Researcher: The target is a hemerythrin-like domain-containing protein from Oceanospirillales.

Target sequence: MKRSEILKPLSREHHVALVHAKRLLAFSEQDADAMLSYWQEVRTAVLADLNRHFEEEELLVQDIDEPLLERFHDEHRQLRGLMQTDNVKQLTIFAMLLTDHIRFEERELFPCLETLHYNILDRNRVS

Starting minibinder, 72 residues: MSLEEIIRRLIREVAPDIDEDSLEEAVAFLHSLVRGGFNLSRRDLAAIAKAYFFDEDLQETILEAYEKLKAQ

Here is the predicted structure of the unmutated complex.
């Protein structure tokens, strides 16, 4: 399915976020100090981008009645709770959850929104 | 020729019969990562593509196109 113009910018942000998640996971398997050093270097920019990304998604889906949004909001809450961690174990959990969350959005939520709720998405984009 | 157009051409070279929706999704994916300047290994790109796409043939098409792009 072709991604709508409304959701394309969010999907592009998912591509970039997956790079960071995969790098964190690769470091967690090999070198915990390298993982923390990497995160220290990129975290300010990555977290700013993710906060903006979550806020944009939440605005786009307001007023949509869809069961999948229960998981969407729950995972945003969990990810926000993990964003402040300096702990290797919690960073690993963050990277794993971020990866799973992006897969959920791209494979389940976004197609559902485009198929069943496009008019509300379009209205929310304009406002 | 823009980077996006180069990527589209390379994907079509690898998969001449690719449907339009899959083509545009693969182009957007690879374009965003190349513009980002991450210099991904094939293994890293494979892991990211697997996380993002369901279709394994599309994943392999993207990897082959990426290798062609790096060879340019």

How does the binder sit?

Modeller: Every structure and binding outcome here is computed rather than measured. The binder's second helix lies against target His15, and the following loop covers target Val16 and Val19. Its third helix meets target Leu18, Lys22 and Arg103, with binder Tyr52 hydrogen-bonding to target His15 and Glu106.

Researcher: Binder loop residues Leu40 and Phe54 touch target Val19 and Arg107, respectively. Does L40V with F54D gain or lose affinity?

Modeller: It loses much predicted affinity, and no reliable pose emerges. Either shorter side chain might miss its partner.

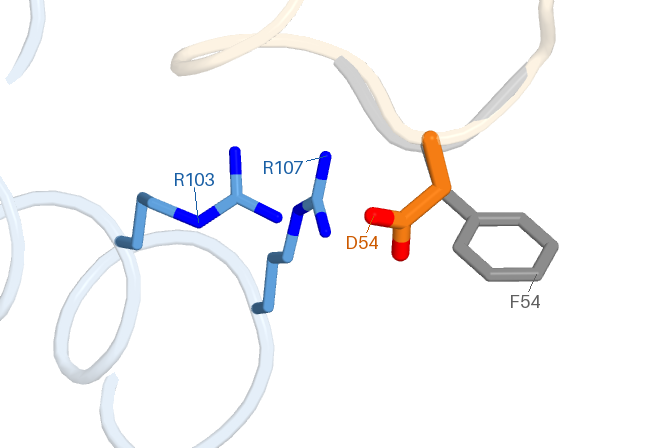
F54D overlaid on the earlier pose near target Arg103 and Arg107, with the old side chain gray, the new orange and target residues blue. Here and below, any dashes link polar atoms that lie close in one sampled model; a bond that most other predictions lack is treated as absent in the text.

Researcher: I need something at least as good as the start. Does F54E alone, beside target Arg107, clear that bar?

Modeller: Yes, it is predicted to far surpass it, becoming the current lead. Glutamate still rests against target Arg107, which gains a hydrogen bond to the binder's Ala51 backbone. A long acidic side chain may suit that arginine in this setting.

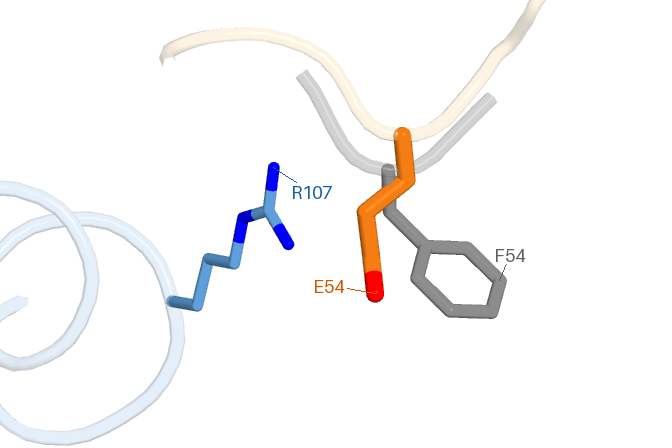
F54E beside target Arg107.

Researcher: Binder Glu25 grazes target Met1, while binder Phe38 covers target Val16, Val19 and Arg23. Does E25W with F38K strengthen or weaken binding?

Modeller: It is predicted to weaken it greatly, leaving the placement uncertain. Lysine probably suits the valines and arginine poorly, though tryptophan may contribute.

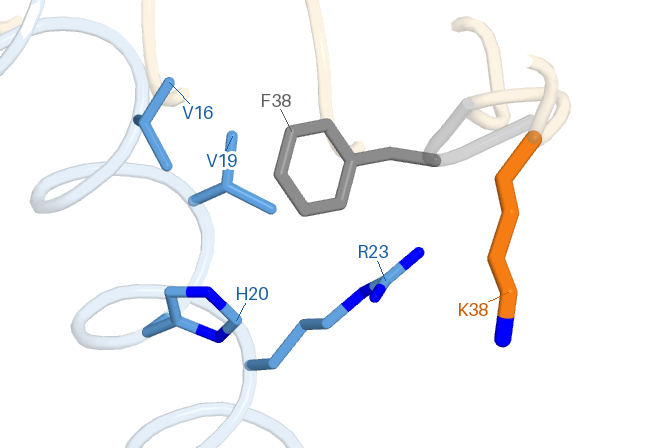
F38K overlaid on the earlier pose, with target Val16, Val19, His20 and Arg23.

Researcher: What happens to affinity with F38N and I48S? In the binder's third helix, Ile48 contacts target Leu18, Val19 and Lys22.

Modeller: Predicted affinity drops sharply, with no dependable pose. Two small polar residues likely cover the hydrophobic patch poorly, but their effects cannot be separated.

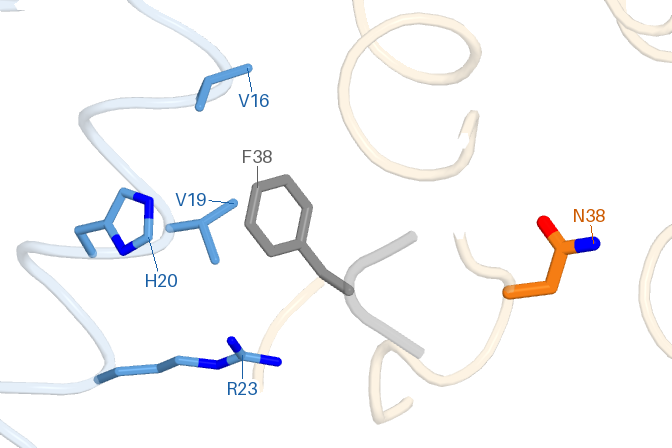
F38N overlaid on the earlier pose, with target Val16, Val19, His20 and Arg23.

Researcher: Ala28, in the binder's second helix, just brushes target His15. Does A28R match the current lead?

Modeller: No, it falls far short in the prediction and finds no clear pose. Added positive charge may be unwelcome on this arginine-rich face.

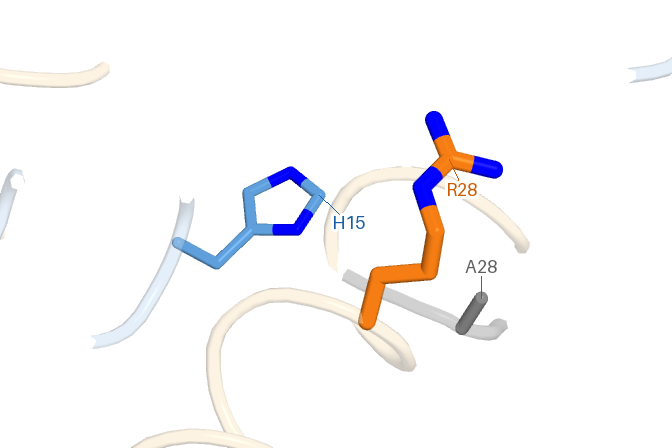
A28R beside target His15.

Researcher: Does A28D at that position, together with I48V on the hydrophobic patch, strengthen or weaken binding?

Modeller: It is predicted to strengthen it, and both substitutions carry forward. Binder Asp28 forms a salt bridge with target Arg12, while Val48 keeps isoleucine's partners. Binder Phe38 exchanges target Arg23 for His20. The bridge is a plausible cause, though this pair does not isolate it.

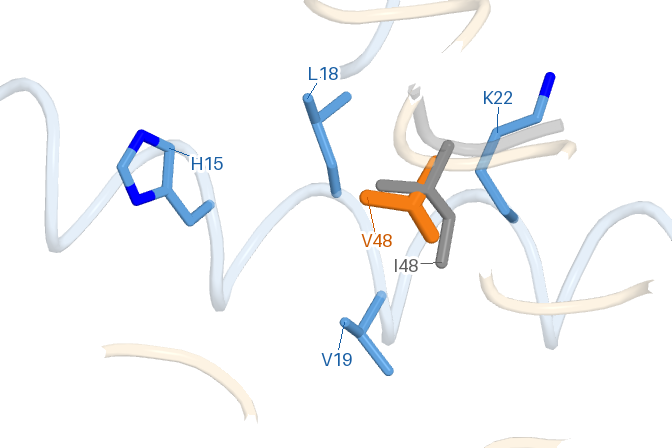
I48V among target His15, Leu18, Val19 and Lys22.

Researcher: Binder Gly36 has no steady partner, and Asp44 barely reaches target Arg23. Does G36A with D44E gain or lose affinity?

Modeller: It gains predicted affinity and becomes the current lead. Binder Glu44 forms a salt bridge with target Arg23, probably through its longer reach. Binder Ala36 brushes target Val16 and may also steady its own helix.

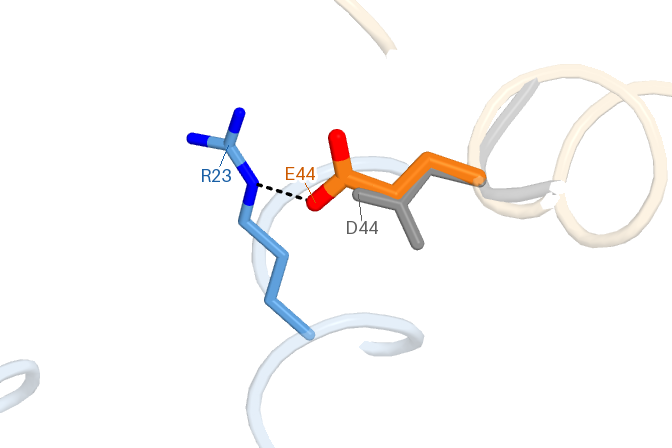
D44E beside target Arg23.

Researcher: R42M and A65I change binder helix positions without stable target contacts. Does this design hold up?

Modeller: It is predicted to match the current lead, which stays. Neither replacement engages the target, which likely explains the tie.

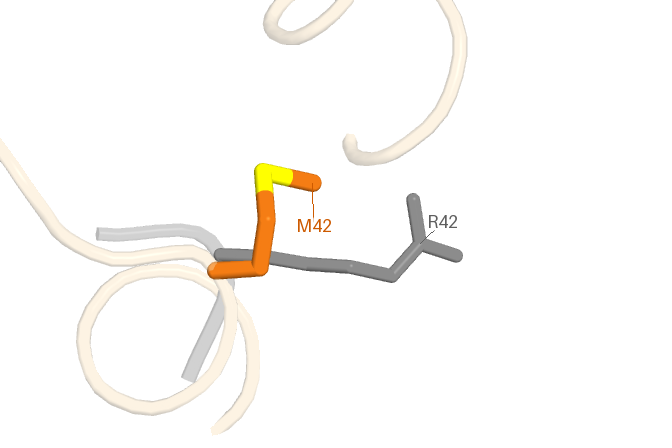
R42M, with no target residue close enough to draw.

Researcher: E24R changes a binder residue with no steady contact, and D28A removes the partner of target Arg12. Stronger or weaker?

Modeller: Predicted binding is much weaker. Binder Ala28 only grazes target His15, and Arg24 puts positive charge near target Lys2. Both the lost bridge and repulsion could matter.

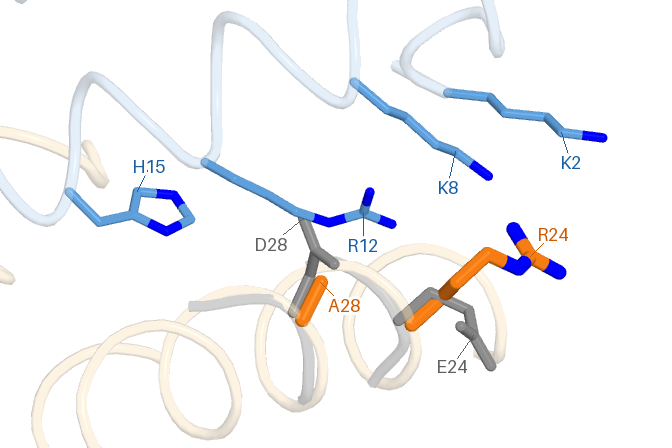
D28A and E24R with target Lys2, Lys8, Arg12 and His15.

Researcher: Binder Glu54 now has a salt bridge with target Arg107. Does reverting it, E54F, gain or lose affinity?

Modeller: Neither; predicted affinity is conserved, and glutamate stays. Phenylalanine still leans on that arginine, though the bridge and binder Ala51's bond to it disappear. The contacts do not explain why glutamate mattered so much earlier; perhaps the newer bridges compensate.

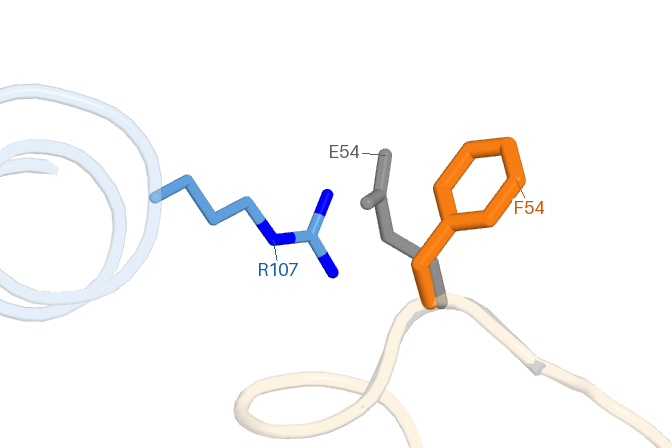
E54F beside target Arg107.

Researcher: Is E24D, at that noncontacting second-helix position, at least as good as the current lead?

Modeller: Yes, it is predicted to match it, without replacing it. Aspartate keeps the negative charge and likewise finds no partner.

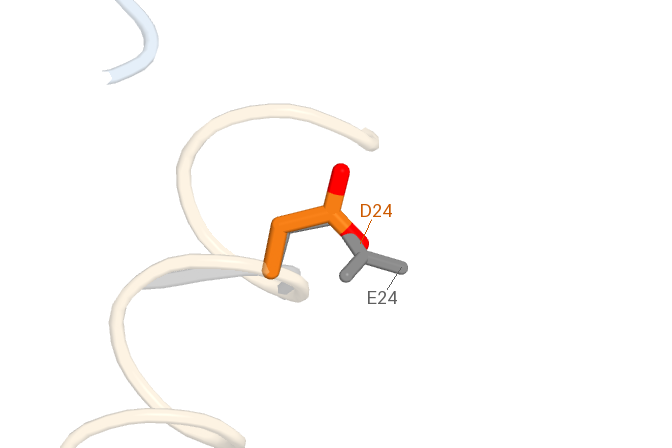
E24D, with no target residue close enough to draw.

Researcher: Binder Glu25 skims target Met1, and Phe29 rests against target His15. Does E25L with F29T strengthen or weaken binding?

Modeller: It is predicted to weaken it greatly. Leucine still skims the methionine, threonine touches and hydrogen-bonds to the histidine, and binder Val48 loses target Lys22. The new bond may not compensate for the aromatic ring, though losing an acid could also hurt.

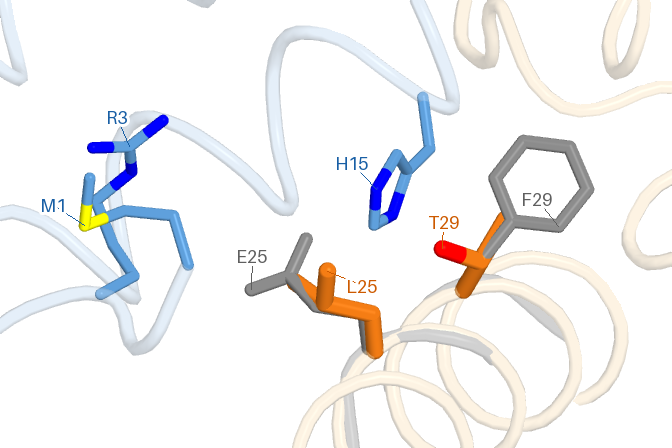
F29T and E25L with target Met1, Arg3 and His15.

Researcher: I18V and T61V alter noncontacting residues in a binder loop and the fourth helix. Is affinity gained or lost?

Modeller: Neither, by prediction, so the current lead stands. Both valines are modest changes that leave the target untouched.

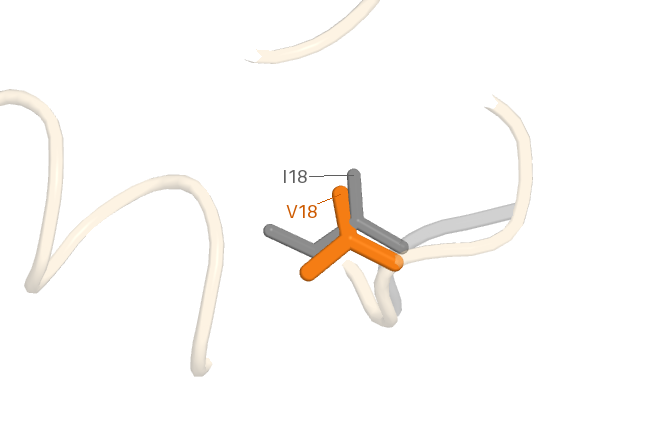
I18V, with no target residue close enough to draw.

Researcher: Binder Leu33 touches target His15, and the Lys50 backbone hydrogen-bonds to target Arg103. Does L33I with K50E clear the bar?

Modeller: It ties in the prediction and is not carried forward. Isoleucine contacts target Val19 instead, and binder Ala47 loses target Lys22. The backbone bond survives, presumably because it needs no particular side chain.

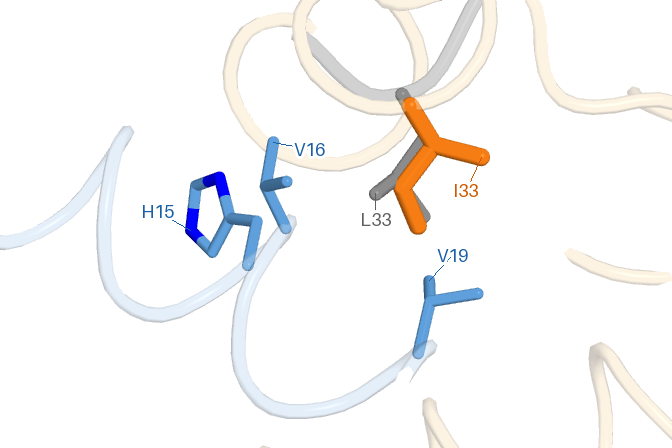
L33I with target His15, Val16 and Val19.

Researcher: Binder Ser32 touches target Arg12 and hydrogen-bonds to target His15; binder Phe38 covers target Val16, Val19 and His20. Is S32T with F38H stronger or weaker?

Modeller: Predicted binding is weaker. Binder Thr32 and Tyr52 both lack the hydrogen bond to target His15. Binder His38 keeps target Val19 and adds a backbone bond to target Arg23, but loses the other two partners. Reduced hydrophobic cover or the lost bonds could be responsible.

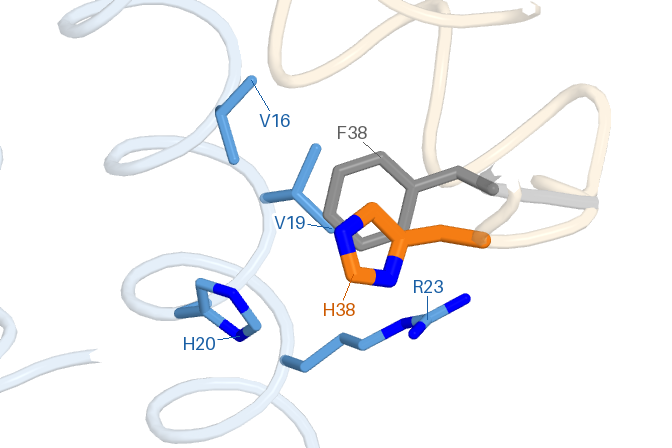
F38H with target Val16, Val19, His20 and Arg23.

Researcher: Binder Asp21 lightly touches target Met1 and Lys2. Does D21W gain or lose affinity?

Modeller: Neither; modelled affinity is conserved, and aspartate stays. Tryptophan lies more fully against both, but this possibly flexible terminus seems to offer little.

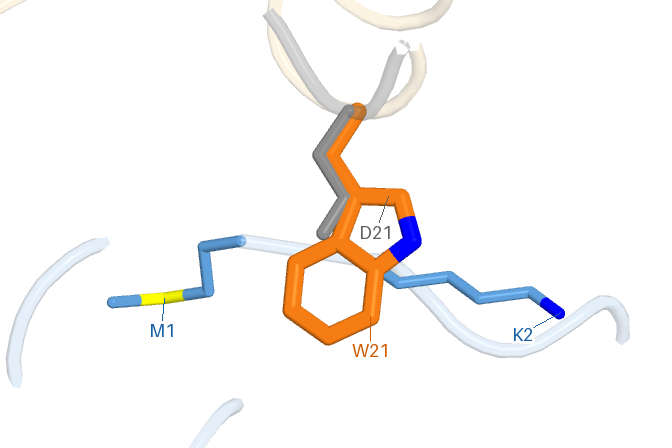
D21W beside target Met1 and Lys2.

Researcher: D28R and E54Q replace the acids bridging to target Arg12 and Arg107. Does that design keep up with the current lead?

Modeller: No, it is predicted to fall far short, without a trustworthy pose. Repulsion from target Arg12 is the likelier cause, since A28R alone also fares badly and binder Glu54 appears replaceable.

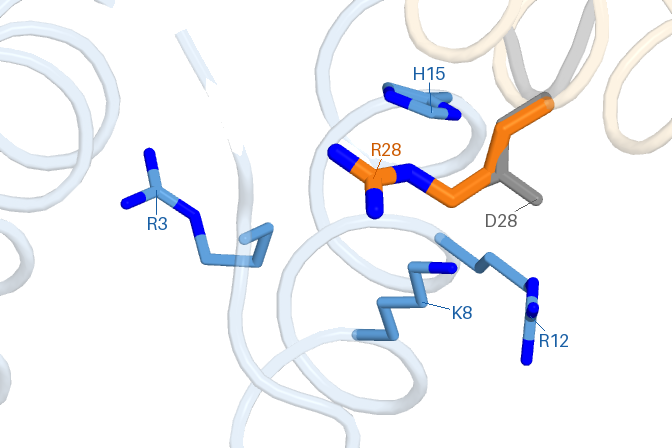
D28R overlaid on the earlier pose, with target Arg3, Lys8, Arg12 and His15.

Researcher: I6E and R35K change noncontacting residues in the binder's first two helices. Do they strengthen or weaken binding?

Modeller: Neither; predicted binding stays about the same, probably because both remain outside the interface. The current lead is unchanged.

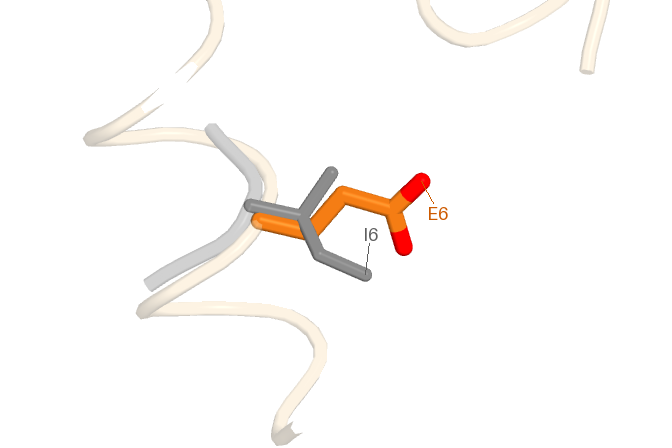
I6E, with no target residue close enough to draw.

Researcher: Binder Phe29 meets target His15, and Glu44 pairs with target Arg23. Does F29Y with E44W gain or lose affinity?

Modeller: It loses much predicted affinity and cannot be placed reliably. Tryptophan cannot form the salt bridge, and tyrosine's hydroxyl might crowd the histidine; either could account for the loss.

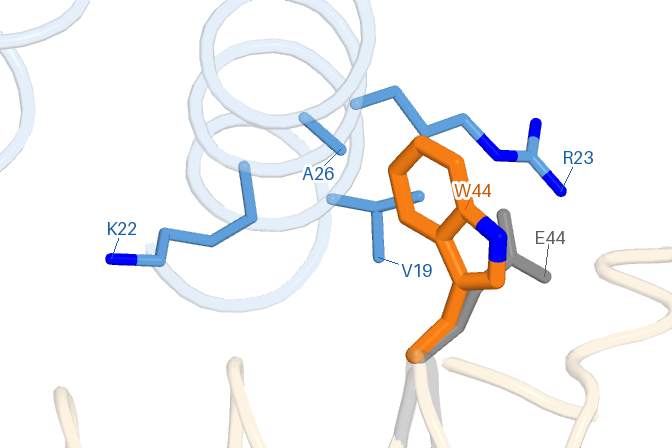
E44W overlaid on the earlier pose, with target Val19, Lys22, Arg23 and Ala26.

Researcher: Which design is best overall?

Modeller: The one carrying A28D, G36A, D44E, I48V and F54E, predicted to bind far better than the start, with a confidently modelled interface.

Its sequence: MSLEEIIRRLIREVAPDIDEDSLEEAVDFLHSLVRAGFNLSRRELAAVAKAYFEDEDLQETILEAYEKLKAQ

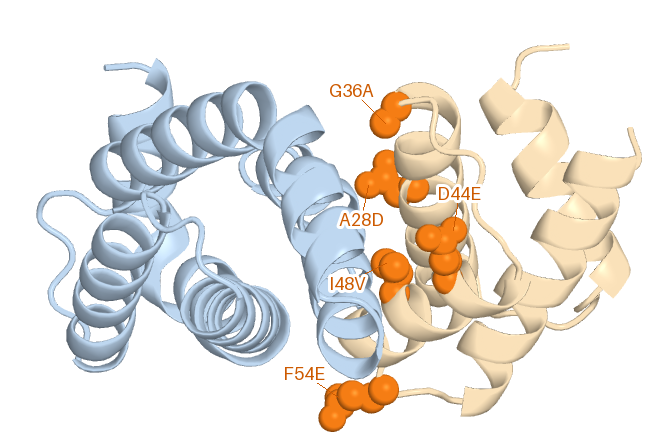
The final complex, with the target pale blue, the binder pale orange and side chains differing from the start as orange spheres.

Researcher: What does this target want from a binder?

Modeller: The predictions favor a hydrophobic center edged with acids. Binder Phe38, Leu40, Val48 and Ala51 cover the patch formed by target Val16, Leu18 and Val19. Binder Phe29 and Leu33 lie against target His15, while binder Ser32 and Tyr52 hydrogen-bond to it. At the edges, binder Asp28, Glu44 and Glu54 pair with target Arg12, Arg23 and Arg107, though phenylalanine serves about equally at 54 in the best design.

They disfavor arginine at binder position 28. Less certainly, because the evidence comes from paired substitutions, they disfavor polar residues at 38 and 48, replacing Phe29, and removing the acids at 28 and 44. Changes away from the interface, or extra bulk against the target's terminus, bring no predicted benefit.